Shaping a nanobody against a DUF3283 family protein from Vibrio ostreicida

A tryptophan stands out from one helix of the DUF3283 family protein of Vibrio ostreicida, with a phenylalanine a turn away and charged side chains on either side. This helical surface is the target for a nanobody of 126 residues. All structures and rankings here come from computer prediction, and none has been checked by experiment.

The target sequence is: MSINLSRLAANEKNKIELDKRASFLVWKLREAKTGPDEIEQQAAKINDDGERTLFLESVAKYKRVMGVA

The starting nanobody is: QVQLVESGGGLVQAGGSLRLSCAASGRTSSIQVTGWFRQAPGKEREIVGAIHRDLPETYYADSVRGRVTISRDYAQNTVYLQMNSLKPEDTAVYYCAAMDITRLRYSGGLTPSYYWGQGTQVTVSS

The two are predicted to dock like this:
């Protein structure tokens, strides 16, 4: 199966976007006391398994940075 | 360093509208989130809403949902809080905060870097 160069560029942009979404989500949990269900809800909207894993890894990272359980 | 200046506060009758402005200057390239907070006398500061520089998502607290809109003017480095259908319980000092939420901060705690404005008073009379 050949690698699609347009997909590679989109994948890199998606990684940056997923990290931004994770940071804002964790910030909202900390500052606005939104329920932890939002993490699962946002992850469920990500169809690609690799992207969903990256999103959840970023969430875990920002939880440590911001002191969120 | 980032400086924030709020403006647009004042006295307004219940049911009225106000638009607050938060003008940012300095090294703003590291700021990802700008939030609006308010503090009424004798109460803890509470979030009103927030906007992310690069995401379409905007957050609003339940107490103001449907009555406020946060928007941004990139050319002027200004974030706005449009408040409609104002109620006496909206009376507070309103602050904007600019936050770098992606940097790790080691100082005994894990806290994002916050820059705060001086605040602008909003008073809603019946």
């Amino acid at each position: 199966m050949s690698i699609n160069l347009s997909r590679l560029a989109a994948n890199e942009k998606n990684k940056i976007e997923l990290d931004k979404r994770a940071s804002f989500l964790v910030w909202k949990l900390r500052e606005a006391k939104t329920g932890p269900d939002e993490i699962e809800q946002q992850a469920a909207k990500i169809n690609d398994d690799g992207e969903r894993t990256l999103f959840l890894e970023s969430v875990a990272k920002y939880k440590r940075v911001m002191g969120v359980a | 360093q980032v400086q924030l200046v709020e403006s647009g506060g004042g006295l307004v009758q219940a049911g009225g509208s106000l638009r607050l402005s938060c003008a940012a200057s300095g090294r703003t390239s590291s700021i990802q989130v700008t939030g609006w907070f308010r503090q009424a006398p004798g109460k803890e500061r509470e979030i009103v809403g927030a906007i992310h520089r690069d995401l379409p998502e905007t957050y609003y607290a339940d107490s103001v949902r449907g009555r406020v809109t946060i928007s941004r003017d990139y050319a002027q480095n200004t974030v706005y809080l449009q408040m409609n259908s104002l109620k006496p319980e909206d009376t507070a000092v309103y602050y904007c905060a600019a936050m770098d939420i992606t940097r790790l901060r080691y100082s005994g705690g894990l806290t994002p870097s916050y820059y705060w404005g001086q605040g602008t008073q909003v008073t809603v009379s019946s």

Residues are numbered sequentially along each chain, rather than by an antibody scheme. In the starting model, the target's W27 is surrounded by nanobody residues V33, I47, A50, M99, I101 and Y114. The CDR2 loop covers the target's K20, R21 and F24, while CDR3 reaches across to Y62, V65 and M66. Every mutation is made in the nanobody, and each variant is compared with the template, the best design up to that point.

The first variant is I101->F. In the template, this CDR3 isoleucine lies against the target's S23, W27 and M66. The variant ranks about level with the template, which is kept. The phenylalanine holds the same neighbors and also reaches Y62, while nanobody P112 picks up the target's V65 and Y114 settles against R30. The site apparently has room for a ring, but touching more of the target does not by itself improve a design.

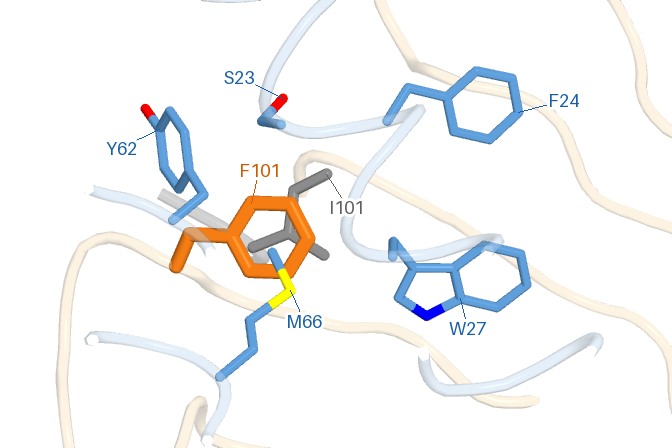
I101->F near target residues S23, F24, W27, Y62 and M66, with the old side chain in gray, the new one in orange and the target's residues in blue. Each close-up shows one of several predicted models, with close polar atoms joined by dashes; the text counts only contacts that most of the models share.

The variant L55->K/Y59->G alters CDR2 in two places. L55 rests on the target's K20, R21 and F24, and Y59 covers K28 and A32. This pair ranks far lower and is dropped. The prediction gives no reliable placement for the nanobody, so new contacts cannot be read from it. A lysine at 55 would bring positive charge up to K20 and R21, and glycine at 59 would remove a broad ring and loosen the backbone. Either could be harmful, and the pair does not separate them.

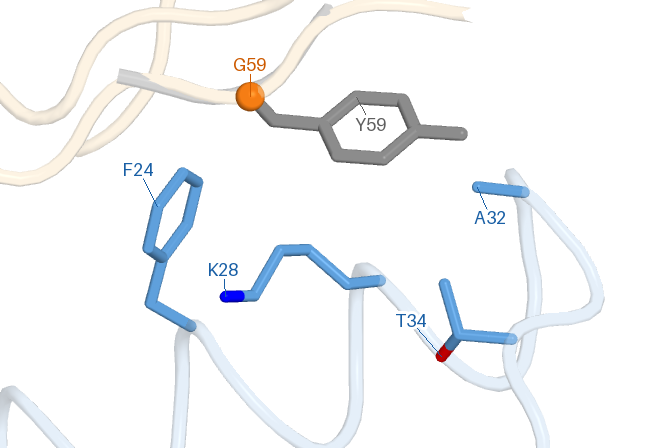
Y59->G, overlaid on the template's pose, with target residues F24, K28, A32 and T34.

L55->W changes the leucine alone, putting the largest aromatic side chain where it meets the target's K20, R21 and F24. The ranking falls far below that of the template, so leucine stays. Again the complex has no dependable pose. Tryptophan can lie favorably against lysine and arginine in other settings, but here its rigid double ring is probably too bulky for the space that leucine fills.

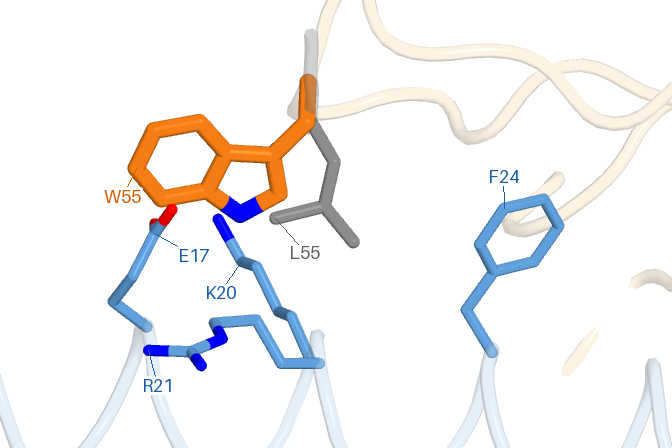
L55->W, overlaid on the template's pose, with target residues E17, K20, R21 and F24.

In CDR3, Y114->Q replaces a tyrosine that forms hydrogen bonds with the target's W27, R30 and E31 and also leans on E31. This variant ranks higher and becomes the template. Glutamine keeps those hydrogen bonding partners, although the ring's packing against E31 is gone. Around it the interface shifts: framework residue F37 now meets the target's W27 and E31, and L110 meets K61, while I101 lets go of M66 and L104 of V65. A likely explanation is that the slimmer amide, which can both donate and accept hydrogen bonds, satisfies this polar patch while letting the framework come closer.

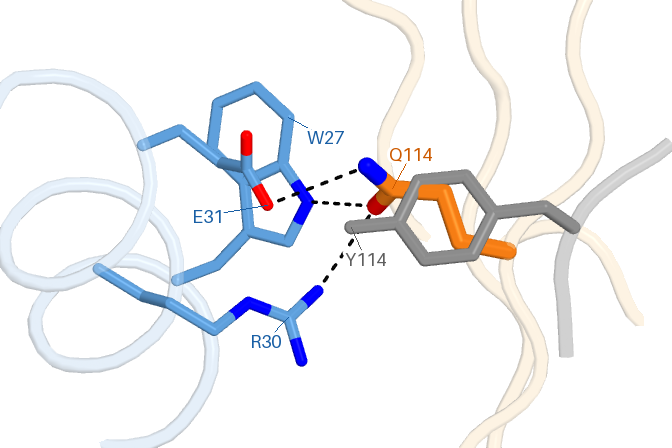
Y114->Q with target residues W27, R30 and E31.

P56->T concerns a CDR2 proline that has no consistent contact with the target. The ranking is essentially unchanged, and the mutation is not retained. Threonine makes no lasting contact either, though neighboring E57 gains a salt bridge with the target's K28. The loop seems not to depend on proline's rigidity, and the added charge pair brings no evident benefit.

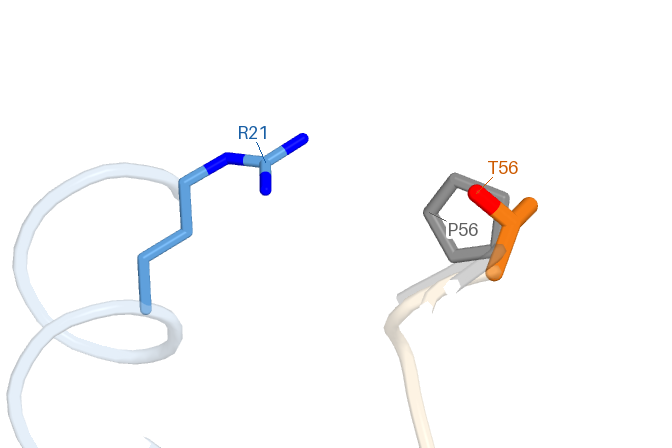
P56->T with target residue R21.

L55->F tests a single aromatic ring in place of the leucine that sits on the target's K20, R21 and F24. It ranks much lower than the template and is set aside. As with tryptophan, the model cannot place the nanobody with confidence. Since phenylalanine and leucine are both hydrophobic, the difficulty probably lies in shape: a flat ring extends farther than a branched aliphatic chain and may crowd these target residues.

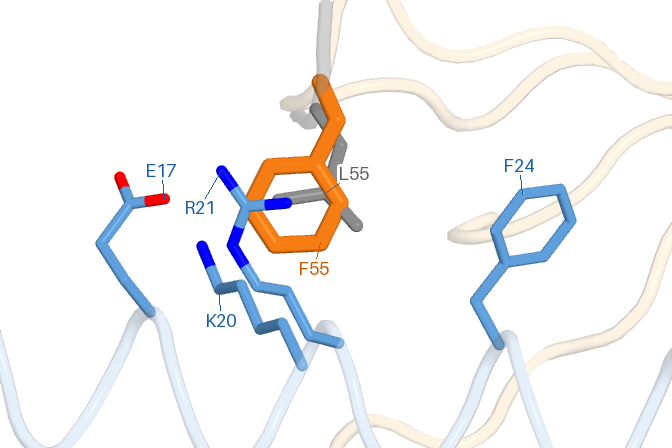
L55->F with target residues E17, K20, R21 and F24.

The variant V33->I/I51->V adds a carbon to one side chain and takes one from another. V33, in CDR1, contacts the target's F24 and W27, whereas I51, in CDR2, only grazes F24. Together the mutations rank higher, and both pass into the template. I33 lies against the same aromatic pair, and V51 remains at the margin of F24. The longer side chain at 33 may fill the space beside the rings more snugly, but the contact partners are unchanged, and the gain cannot be assigned to either mutation alone.

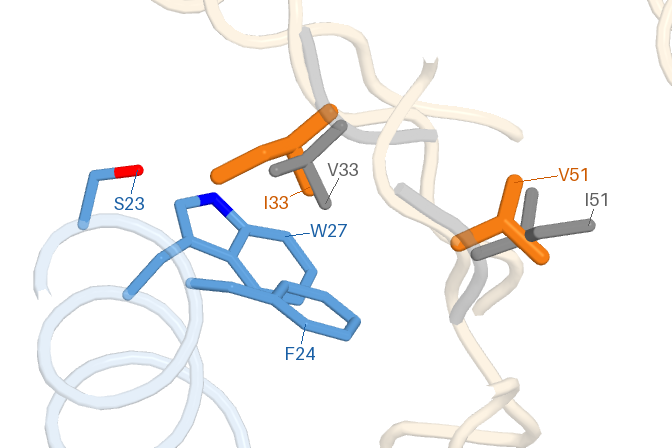
V33->I/I51->V with target residues S23, F24 and W27.

V51->M lengthens the newly introduced valine, which has only a glancing contact with the target's F24. The two designs rank about equally, so valine remains. Methionine is just as peripheral to F24 despite its reach, which suggests that extra length at this position is not directed toward the target.

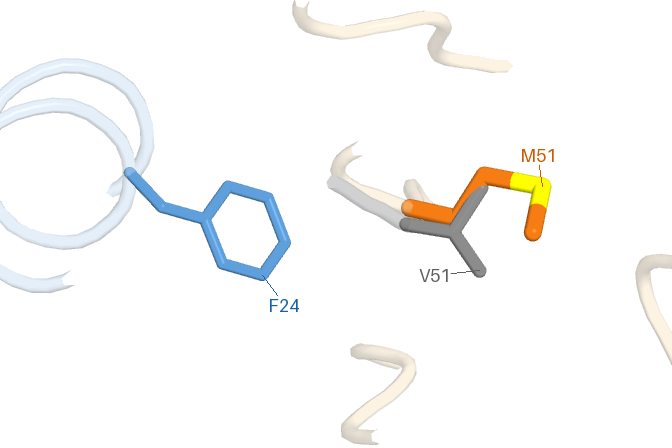
V51->M with target residue F24.

E57->D shortens a CDR2 glutamate that lies against the target's F24, while preserving its negative charge. The ranking hardly moves, and the template keeps E57. Aspartate draws back until it scarcely brushes the ring. The glutamate's contact with F24 therefore appears to contribute little to predicted binding.

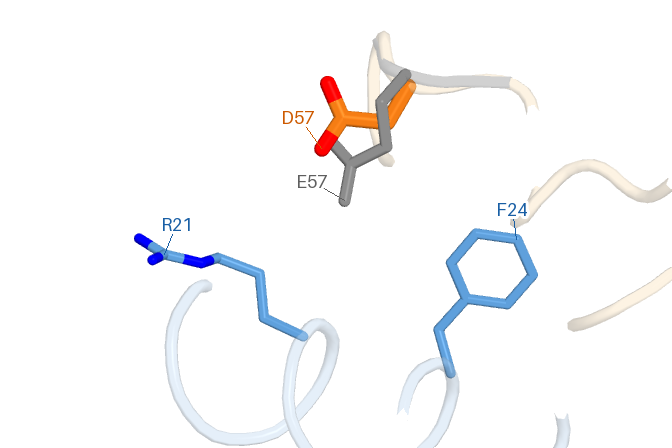
E57->D with target residues R21 and F24.

V51->I/Y59->H restores the original isoleucine at 51, where valine skims the target's F24, and exchanges the tyrosine that covers K28 and A32 for histidine. This combination ranks lower and is not carried forward. I51 stays marginal to F24 and H59 still touches K28 and A32, but Q114 loses its hydrogen bond to the target's R30. The smaller, more polar histidine may cover its patch less well, or the return to isoleucine may undo part of the earlier gain. With both mutations present, the cause remains open.

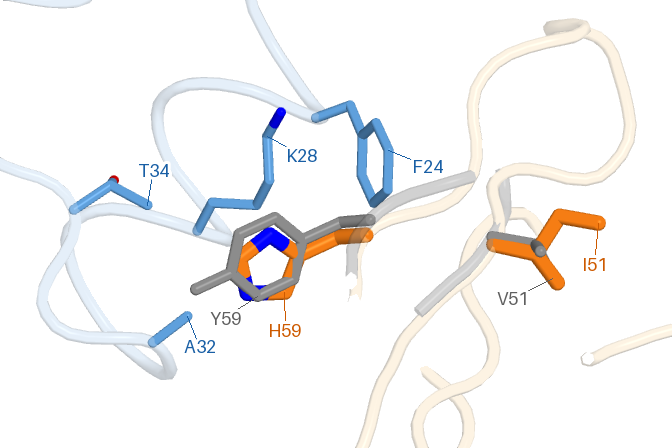
V51->I/Y59->H with target residues F24, K28, A32 and T34.

Q114->L puts a hydrocarbon side chain of similar size in place of the glutamine that hydrogen bonds to the target's W27, R30 and E31. The variant ranks lower, leaving glutamine in the template. Leucine makes none of those bonds and only just reaches E31, and a new contact between nanobody Y59 and the target's T34 does not make up the difference. Taken with the tyrosine result, this suggests that being smaller than a ring is not enough at 114, and that the side chain also needs a polar end.

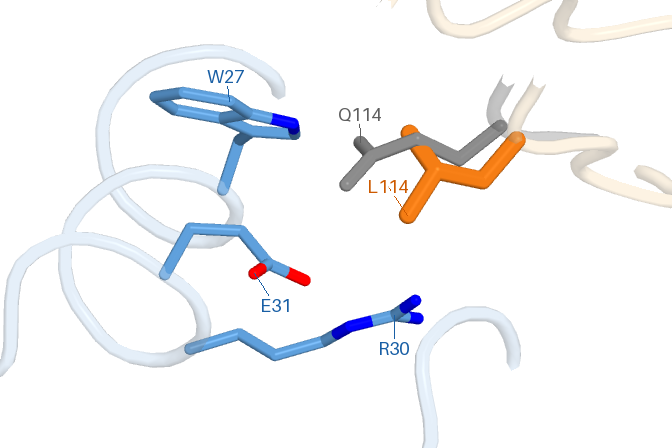
Q114->L with target residues W27, R30 and E31.

L55->Y offers a ring with a hydroxyl group at the position where leucine meets the target's K20, R21 and F24. It ranks lower than the template and is discarded, though the drop is less severe than for phenylalanine or tryptophan. Tyrosine keeps leucine's neighbors and forms a hydrogen bond with R21. Elsewhere in CDR2, H52 bonds to the target's S23, E57 pairs with K28, and Y59 touches F24. The bond to R21 may help to anchor a ring that otherwise fits poorly, but the additional contacts apparently do not repay the cost of accommodating it.

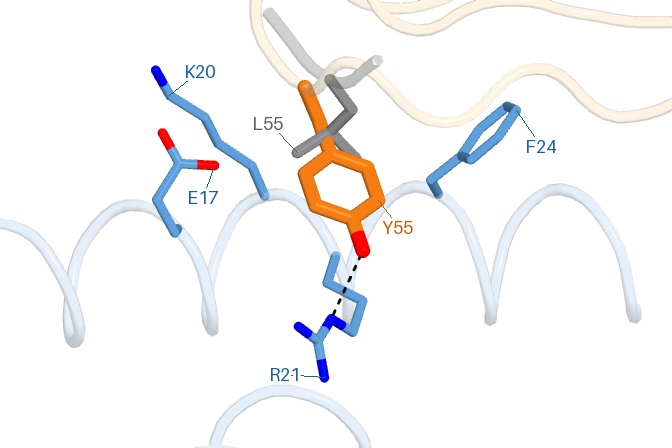
L55->Y with target residues E17, K20, R21 and F24.

R103->S removes a positive charge in CDR3 that sits close to the target's K61, which is also positive. The result ranks alongside the template, and the arginine is kept. Serine ends the proximity of like charges but finds no regular partner on the target. The repulsion may have been weak to begin with, since long, flexible side chains at a protein surface can turn away from each other and be screened by water.

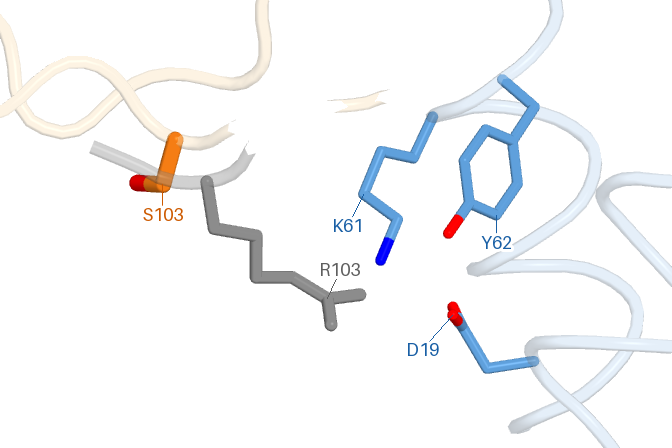
R103->S with target residues D19, K61 and Y62.

D54->G deletes the side chain of a CDR2 aspartate that lies against the target's K20 and forms a salt bridge with it. There is no appreciable change in rank, and the template is left as it is. Glycine loses the bridge and retains only a trace of contact with K20. An exposed salt bridge often yields little net benefit, because both charges are also well solvated when apart, and that may be the case here.

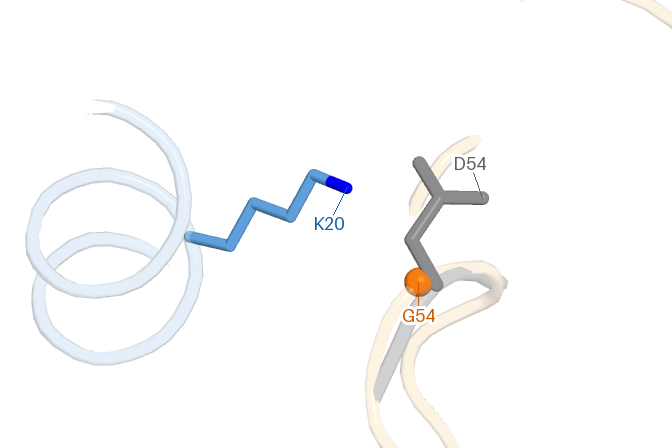
D54->G with target residue K20.

P112->A opens the ring of a CDR3 proline that, in the current template, contacts the target's V65. The alanine variant ranks higher and is adopted as the template. A112 still touches V65, and Q114 gives up its hydrogen bond to the target's R30, so the contacts do not explain the gain. Releasing proline's constraint on the backbone may allow the loop to sit more comfortably. The result also indicates that a design can improve without the bond to R30.

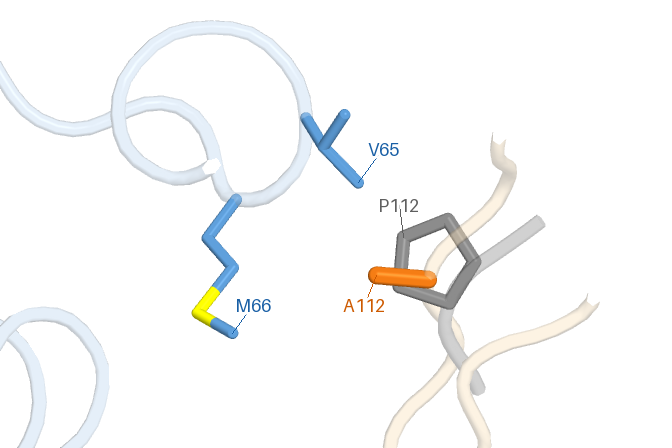
P112->A with target residues V65 and M66.

V51->M is now tried on the template containing A112, in which the valine still lies at the fringe of the target's F24. It ranks neither clearly higher nor clearly lower, and valine is retained. Methionine again makes only slight contact with F24, so the change in CDR3 seems to have created no use for a longer side chain here.

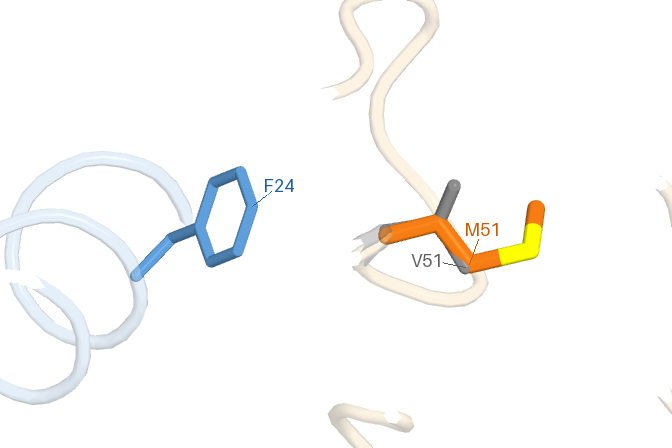
V51->M in the A112 template, with target residue F24.

The best design overall is V33->I/I51->V/P112->A/Y114->Q. It ranks far higher than the starting nanobody, and its interface is predicted with confidence.

Its sequence is: QVQLVESGGGLVQAGGSLRLSCAASGRTSSIQITGWFRQAPGKEREIVGAVHRDLPETYYADSVRGRVTISRDYAQNTVYLQMNSLKPEDTAVYYCAAMDITRLRYSGGLTASQYWGQGTQVTVSS

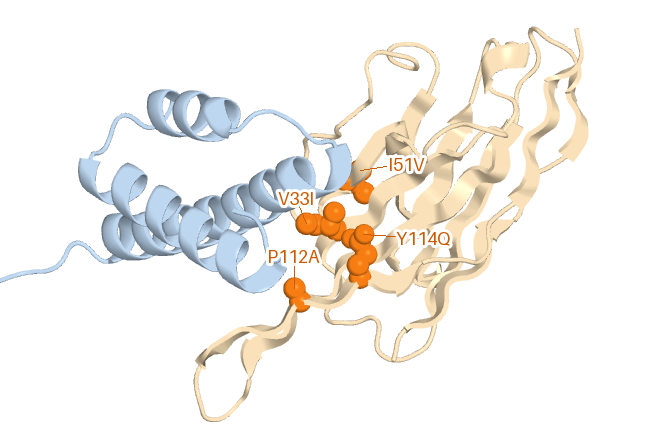
The whole final complex, with the target in pale blue, the nanobody in pale orange and the side chains that differ from the start as orange spheres.

For this target, the predictions favor a close hydrophobic fit around F24 and W27. Nanobody residues I33 and A50 contact both rings, with F37, I47 and M99 around W27 and H52 against F24. Isoleucine at 33 is supported as a pair with valine at 51. Position 55 favors leucine against the target's K20, R21 and F24, and every aromatic replacement tried there ranks lower. Tyrosine is the safer choice at 59, over the target's K28 and A32, although its replacements are tested only alongside other mutations.

In CDR3, position 114 favors a slim polar side chain, with glutamine bonding to the target's W27 and E31 and outranking both tyrosine and leucine. I101, L110 and A112 cover the hydrophobic stretch around the target's Y62 and V65, and alanine is preferred to proline at 112. The changes tried at 54, 56, 57 and 103 make little difference, so adjusting these peripheral residues offers little predicted return. The main things to avoid are a ring at 55, the loss of hydrogen bonding at 114, and the assumption that more contacts must mean a better design.